# Antibody substitutions at the FucU interface

The target was the fucose operon FucU protein from Pseudomonadota.

Target sequence: MLRNIDPLLGPELLSVLRAMGHGEDIAIVDRNYPAMSAGPQLIRQDAADGPRVLDAILSVLPLDKGAQTVTRMEVRDKPAEILPVMSDFISVAKAHAPHLEVDSLPPTEFKERASKAVAIVVTGETRVYGNMLIRKGTLPV

Starting antibody Fv: VH: QVQLVQSGAEVKKPGASVKVSCKAFGYTFTDQLIHWVRQAPGQGLEWVGWIVPKSGDTNYAQKFQGRVTMTRDTSISTAYMELSRLRSDDTAVYYCARRKVDDVYFDIWGQGTMVTVSS VL: DIQMTQSPSSVSASVGDRVTIACRASESITLVLNWYQQRPGKAPQLLIYAARILESGVPSRFSGSGSGTDFTLTINSLQPEDFATYYCQQHYTSRSTFGGGTKLEIK

Predicted complex (target, then binder):
Amino acid sequence: MLRNIDPLLGPELLSVLRAMGHGEDIAIVDRNYPAMSAGPQLIRQDAADGPRVLDAILSVLPLDKGAQTVTRMEVRDKPAEILPVMSDFISVAKAHAPHLEVDSLPPTEFKERASKAVAIVVTGETRVYGNMLIRKGTLPV
Amino acid sequence: QVQLVQSGAEVKKPGASVKVSCKAFGYTFTDQLIHWVRQAPGQGLEWVGWIVPKSGDTNYAQKFQGRVTMTRDTSISTAYMELSRLRSDDTAVYYCARRKVDDVYFDIWGQGTMVTVSS
Amino acid sequence: DIQMTQSPSSVSASVGDRVTIACRASESITLVLNWYQQRPGKAPQLLIYAARILESGVPSRFSGSGSGTDFTLTINSLQPEDFATYYCQQHYTSRSTFGGGTKLEIK
């Protein structure tokens, strides 16, 4: 345990978050996401749901400015549909960054972008479409 | 600069239909959702449904299924709500409101359209 | 659909008072609770989203709290312009619902 560090941020995840550069992505995905074949380093957080893992990551990771900084996976062919898992993700993200504009991608495009992330964090999230991409920014100065 | 402007008040008899319009200004109409909310005199807000202007997809509250139709004309940035088989308890102010696709709140509201249903 | 219950239905208060308005959801909506202010004869305006985040331009005397099923809106040091009706709203699911409203009247 570390002071001021969320207990969900284990050594593997902290190492990745610390090493990330400006503009690089990390993915947070549900239990059914095809993470094993996606390419990036796989980090498992099986005991926590997606929004809880997002909250932990955003407690230390600065967000980028502009478009595609926090991106949800769309429901296939229904980009305007907001499921409860998405509502939870959006609310957590806006609590950390009130002026944030959340974006979305269709499932195929989401998976293509996630395949280029520095890591994929597989969570215990059981709700479908429980997937987000997060882009690291910089700290002020 | 961003605003929603609605059509004028309507007076209808029971059994008729009404079509309320909502014209968008100051943003790309096809990028955001339009929700419809009504308010009977002296009463609270009641959600009616939403439309996706880009696709035309809709979602209606169960109470209005079969009586409400939401449409849009993207060439003039205008959404429509039509309510059929009107009854006196449909008397209300009808609002349109914008929701950004990835938001879960309504940031811009129209001025409201009073629809009165009386015999 | 998720039912939203507000209490009280009306409250009388004086300028400078602290007022608390309650909102209860029929099932957990986590933090996906919004508050709107409606002045007489006007359309509603967004006040608070995600239970506690103030919309831009909203005075700091407004605050929101709660999670799950029980939420509160608090107005500290009431001003003349705050006499209005307040509505909570869930948009946790695609079918949004509103509370019944709380009318805040001058004593």
């Amino acid at each position: 345990m570390l002071r001021n560090i969320d207990p969900l941020l284990g050594p593997e995840l902290l190492s990745v978050l610390r090493a990330m550069g400006h503009g690089e992505d990390i993915a947070i995905v549900d239990r059914n996401y095809p993470a094993m074949s996606a390419g990036p380093q796989l980090i498992r957080q099986d005991a926590a749901d997606g929004p809880r893992v997002l909250d932990a990551i955003l407690s230390v990771l600065p967000l980028d400015k502009g478009a595609q900084t926090v991106t949800r996976m769309e429901v296939r062919d229904k980009p305007a549909e907001i499921l409860p898992v998405m509502s939870d993700f959006i609310s957590v993200a806006k609590a950390h960054a009130p002026h944030l504009e959340v974006d979305s991608l269709p499932p195929t495009e989401f998976k293509e972008r996630a395949s280029k992330a520095v890591a994929i964090v597989v969570t215990g999230e059981t709700r479908v479409y429980g997937n987000m991409l997060i882009r690291k920014g910089t700290l002020p100065v | 600069q961003v605003q929603l402007v609605q059509s004028g008040a309507e007076v209808k008899k029971p059994g008729a239909s009404v079509k309320v319009s909502c014209k968008a200004f100051g943003y790309t109409f096809t990028d955001q959702l339009i929700h419809w909310v009504r308010q009977a005199p002296g009463q609270g807000l009641e959600w009616v449904g939403w439309i996706v202007p880009k696709s035309g997809d809709t979602n209606y509250a169960q109470k209005f299924q079969g009586r409400v139709t939401m449409t849009r004309d993207t060439s003039i940035s205008t959404a429509y709500m039509e309510l059929s088989r009107l009854r006196s308890d449909d008397t209300a102010v009808y609002y349109c409101a914008r929701r950004k696709v990835d938001d879960v709140y309504f940031d811009i509201w129209g001025q409201g359209t009073m629809v009165t249903v009386s015999s | 659909d998720i039912q939203m219950t507000q209490s009280p239905s009306s409250v009388s208060a004086s300028v400078g008072d602290r007022v608390t308005i309650a909102c209860r959801a029929s099932e957990s909506i986590t933090l996906v609770l919004n508050w709107y202010q409606q002045r007489p004869g006007k359309a509603p305006q967004l006040l608070i989203y995600a239970a506690r985040i103030l919309e831009s331009g909203v005075p700091s005397r407004f605050s929101g709290s709660g999670s799950g099923t029980d939420f509160t809106l608090t107005i500290n040091s009431l001003q003349p312009e705050d006499f209005a009706t307040y509505y909570c709203q869930q948009h946790y699911t695609s079918r949004s619902t509103f509370g019944g409203g709380t009318k805040l009247e001058i004593k």

All structures and binding effects described here were predicted by computation, and none was measured.

## CDR-H3 and CDR-L3

The first trial made the substitution H:D102N in CDR-H3 and gave a large predicted gain. (H: and L: mark the antibody's heavy and light chains, each numbered sequentially, and target residues have no prefix.) The aspartate had formed a salt bridge with the target's R72 and rested against V102 and D103, which put its negative charge close to that of D103. Asparagine kept the packing and made hydrogen bonds to R72 and the backbone of V102.

An amide is about the size of a carboxylate, but it is neutral and can donate a hydrogen bond. Relief from repulsion, together with the new backbone bond, probably outweighed the lost salt bridge. H:D102N became part of the parent sequence, the best design so far and the basis for the next trial.

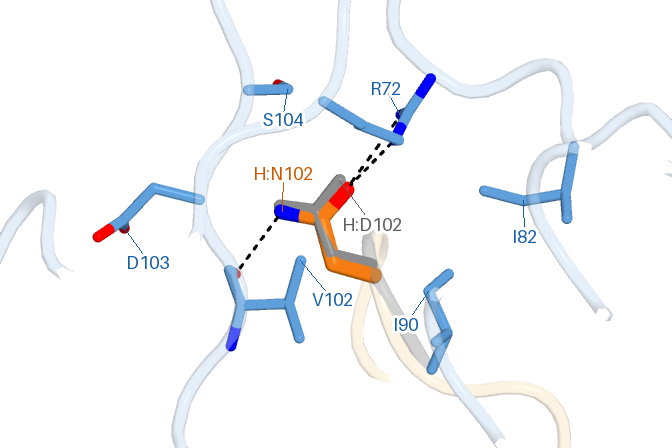
H:D102N, with the old side chain in gray, the new one in orange and target residues, including R72, V102 and D103, in blue. These views use one predicted model apiece and draw its polar contacts as dashes; some don't hold up in repeat predictions, and the text doesn't count them.

Next came L:Y92K in CDR-L3, a predicted gain that was also carried forward. Tyrosine had lain against P84 and D88 on a target helix, hydrogen bonding to D88 and R127 and, through its backbone, to S87. Lysine preserved that packing and the backbone bond while forming a salt bridge with D88. It also brought a positive charge near R127, but a flexible partner for D88 was apparently worth that cost.

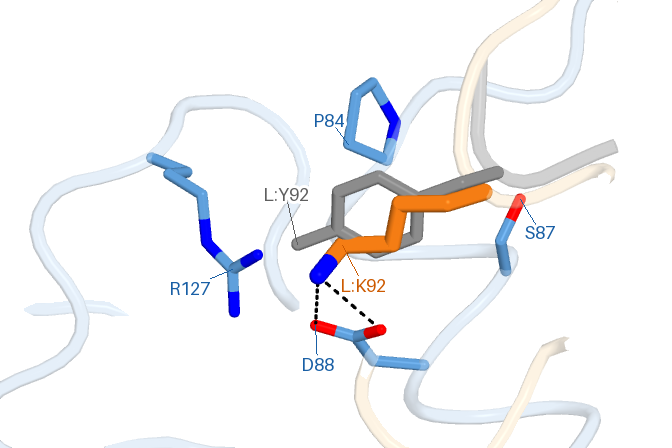
L:Y92K beside the target's P84, S87, D88 and R127.

## Around the target's A80 and D88

H:L33I, in CDR-H1, made no appreciable difference to predicted binding, so the parent sequence kept its leucine. Leucine had packed against A80 in a target loop, whereas isoleucine only grazed it. Elsewhere, L:I53 picked up a contact with A95. Either the leucine's contact mattered little or the two changes offset each other.

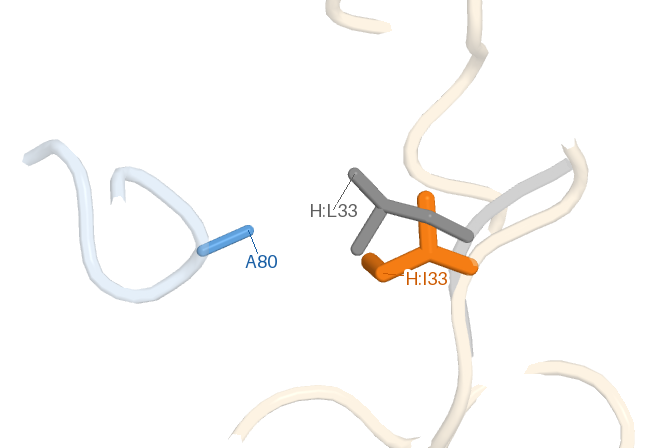
H:L33I and the target's A80.

Reversing a charge with L:K92D caused a large predicted loss, and lysine stayed. The salt bridge to D88, the packing on P84 and D88 and the backbone bond to S87 all disappeared, leaving the aspartate in faint contact with I82. Although L:T93 gained a backbone hydrogen bond with I82, L:H91 lost its bond to S87 and H:V52 came away from A80. Repulsion from D88 plausibly displaced CDR-L3, which would explain why the damage spread beyond one residue.

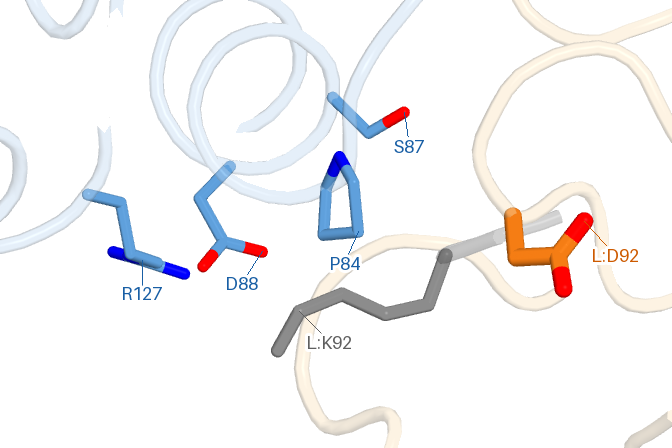
L:K92D with the target's P84, S87, D88 and R127.

With H:V101Q in CDR-H3, the prediction was essentially unchanged, and the substitution was not kept. Valine had contacted A80, and the longer glutamine reached both P79 and A80, while L:I53 again picked up A95. This position accepted either a small hydrophobic side chain or a longer polar one, and touching more of the target brought no evident benefit.

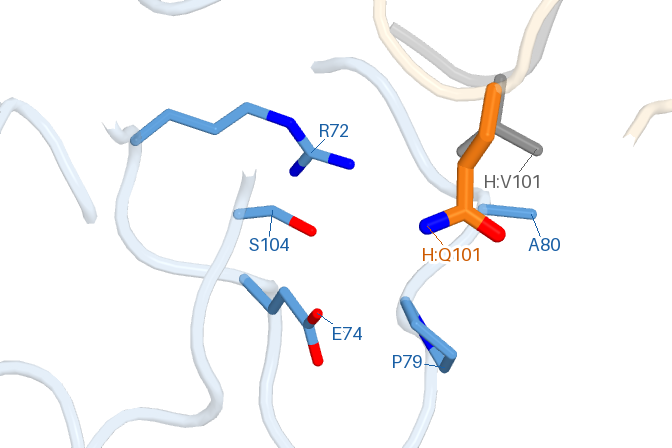
H:V101Q among target residues including P79 and A80.

The trial of H:R99M, also in CDR-H3, ended in a large predicted loss. In the parent sequence the arginine only brushed A80 and I82, and methionine made no lasting contact with the target. The other changes looked harmless: H:Y105 packed against K94, and H:D103 was no longer close to the like charge of E101. These contacts did not explain the loss.

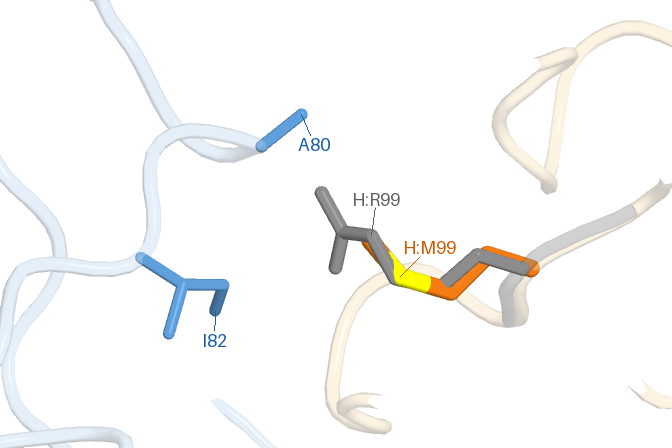
H:R99M near the target's A80 and I82.

An acid at the same position, H:R99E, likewise produced a large predicted loss. This time the antibody could not be placed on the target with confidence, so there were no reliable new contacts to compare with arginine's light ones. Since neutral and negative replacements both did badly, arginine may have helped to shape CDR-H3 or to balance nearby acidic residues. H:R99 remained in the parent sequence.

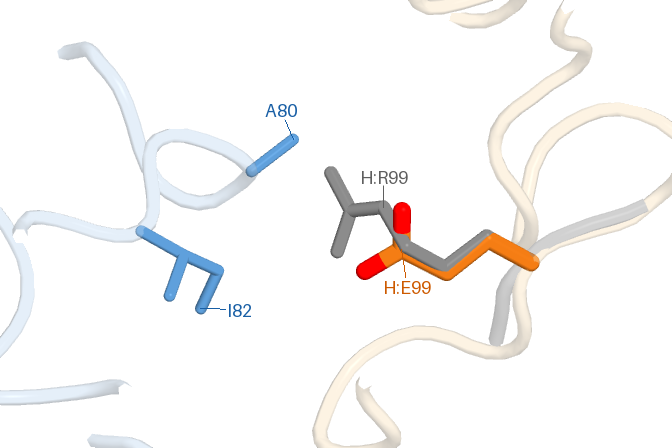
H:R99E overlaid on the parent's pose, with the target's A80 and I82.

## The light chain near the target's S87 and I82

L:K92H came out level with the parent sequence in predicted binding, and lysine was retained. Histidine kept the packing on P84 and the backbone bond to S87. At D88, it made a hydrogen bond in place of lysine's salt bridge and packing, and it avoided the like-charge pairing with R127.

A salt bridge therefore seemed optional here. Tyrosine, lysine and histidine could all donate a hydrogen bond to D88, while aspartate could not. The advantage of lysine and histidine over tyrosine may have come from an easier fit, though the contacts did not settle that.

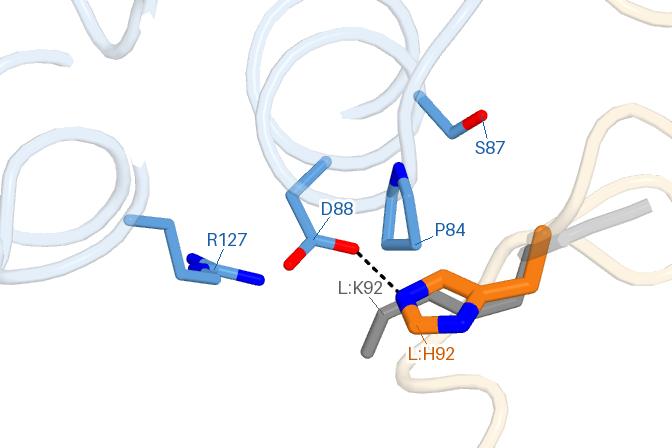
L:K92H alongside the target's P84, S87, D88 and R127.

A large predicted loss followed L:V32I in CDR-L1, and the substitution was dropped. Isoleucine sat against S87 just as valine had, and the only contact lost was the packing of L:K92 on D88. That was little to account for so large an effect. One possibility is that the space was already full, so that even one more carbon disturbed the neighboring loop.

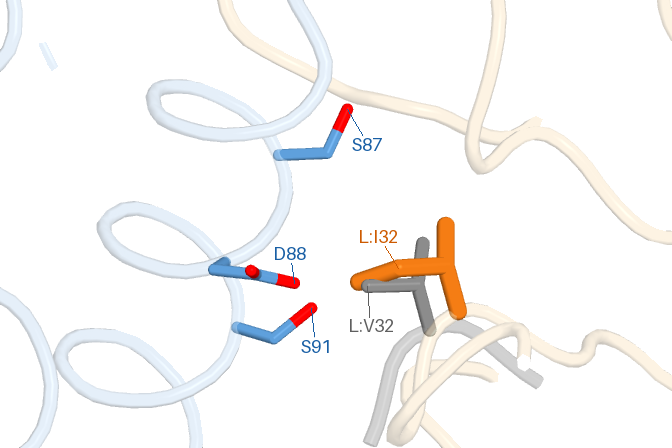
L:V32I with the target's S87, D88 and S91.

In CDR-L3, L:S94T brought neither a predicted gain nor a loss, leaving serine in place. Serine had made glancing contact with E81 and I82, and threonine just skimmed I82. An extra carbon was tolerated here, presumably because this residue sat loosely against the target.

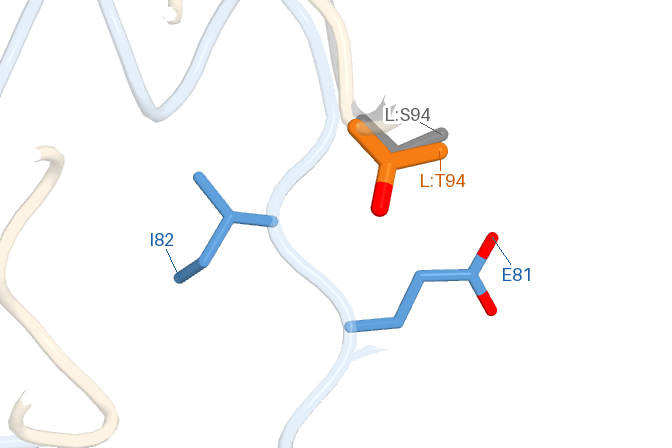
L:S94T next to the target's E81 and I82.

## CDR-L2 and CDR-L1

Shortening a CDR-L2 side chain with L:I53A yielded a predicted gain. Isoleucine had packed against K94 and P98. Alanine kept only the contact with P98, while L:L31 in CDR-L1 gained one with V92. Removing bulk may have let the light chain settle more comfortably along the helix, giving up a local contact for a better fit nearby. L:I53A joined the parent sequence.

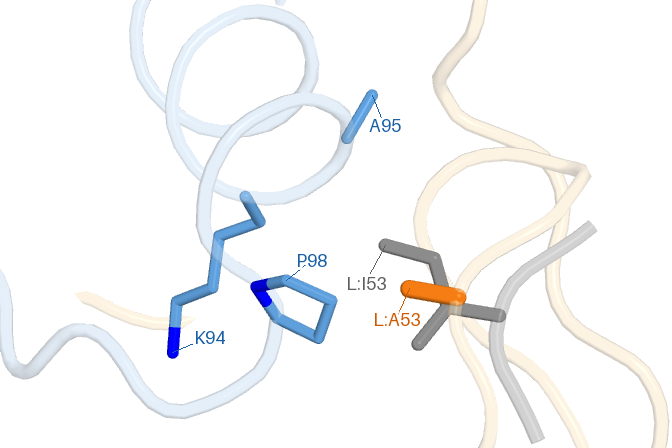
L:I53A and the target's K94, A95 and P98.

L:V32K led to a large predicted loss and was discarded. Where valine had rested against S87, the lysine variant had no dependable modelled binding arrangement. The acidic D88 was nearby, but an opposite charge helps only if the side chain carrying it can be accommodated. Isoleucine and lysine differ greatly in chemistry and are both larger than valine, so limited room was the simplest inference covering both trials.

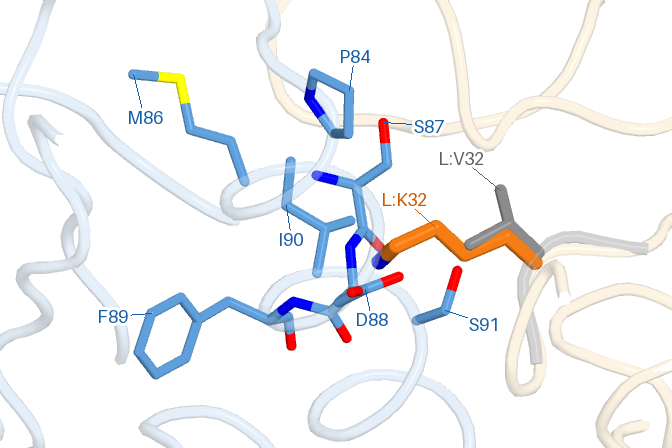
L:V32K overlaid on the parent's pose, with target residues including P84, S87, D88 and S91.

Predicted binding held steady with L:S56R in CDR-L2, which was not adopted. Serine had scarcely reached the target's H99, whereas arginine lay against it, and H:D103 was no longer near E101. As with H:V101Q, a longer side chain added contact with a target loop without improving the design.

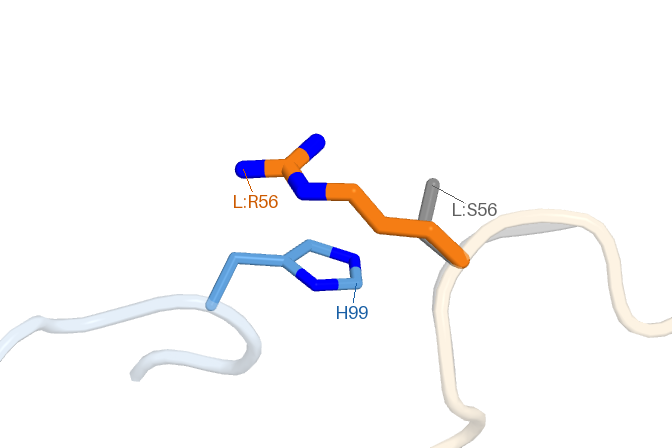
L:S56R beside the target's H99.

Introducing an aromatic ring with L:A50Y, also in CDR-L2, resulted in a large predicted loss, so alanine stayed. It had nestled against S91, K94 and A95, while tyrosine contacted I90, S91 and K94. The heavy chain gained a hydrogen bond from H:R99 to the A80 backbone and packing between H:V104 and I82. The light chain, however, lost the packing of L:L31 on V92 and L:Y49 on K94, along with the backbone bond from L:H91 to S87. The pattern suggested that the ring acted as a wedge, tilting the light chain off the helix.

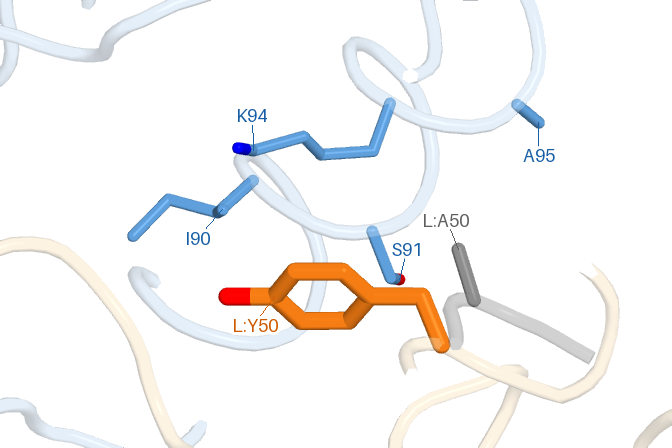
L:A50Y with the target's I90, S91, K94 and A95.

## The interface as a whole

The best design combined H:D102N, L:Y92K and L:I53A, for a large predicted gain over the start and a confidently modelled interface.

Final antibody Fv: VH: QVQLVQSGAEVKKPGASVKVSCKAFGYTFTDQLIHWVRQAPGQGLEWVGWIVPKSGDTNYAQKFQGRVTMTRDTSISTAYMELSRLRSDDTAVYYCARRKVNDVYFDIWGQGTMVTVSS VL: DIQMTQSPSSVSASVGDRVTIACRASESITLVLNWYQQRPGKAPQLLIYAARALESGVPSRFSGSGSGTDFTLTINSLQPEDFATYYCQQHKTSRSTFGGGTKLEIK

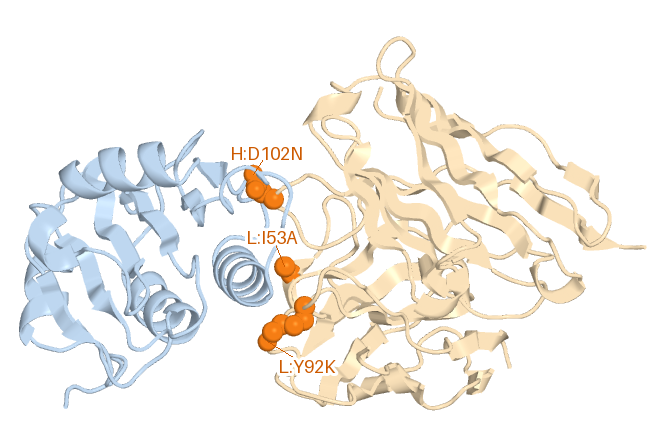
The final complex, with the target in pale blue, the antibody in pale orange and the side chains changed by H:D102N, L:Y92K and L:I53A as orange spheres.

In this model, the light chain lay along the target's helix from P84 to A95. L:T30 and L:K92 engaged D88, and the backbones of L:H91 and L:K92 bonded to S87. K94 was held by H:D103, H:Y105 and L:Y49, while H:K100 formed a salt bridge with E101, although none of those four antibody residues was varied.

At the polar sites, the predictions favored side chains suited to all their neighbors. At H:102, between R72 and D103, that meant a neutral amide over an acid. At L:92 it meant lysine or histidine as a partner for D88, with aspartate the residue to avoid. They also favored keeping arginine at H:99, despite its sparse direct contacts.

Along the helix, the predictions favored small, nonpolar side chains: valine at L:32 and alanine at L:50 and L:53. Every larger residue tried at those positions did worse, while the substitutions at H:33, H:101, L:94 and L:56 changed little. The designs predicted to bind FucU best matched its local charges and avoided extra bulk against its helix.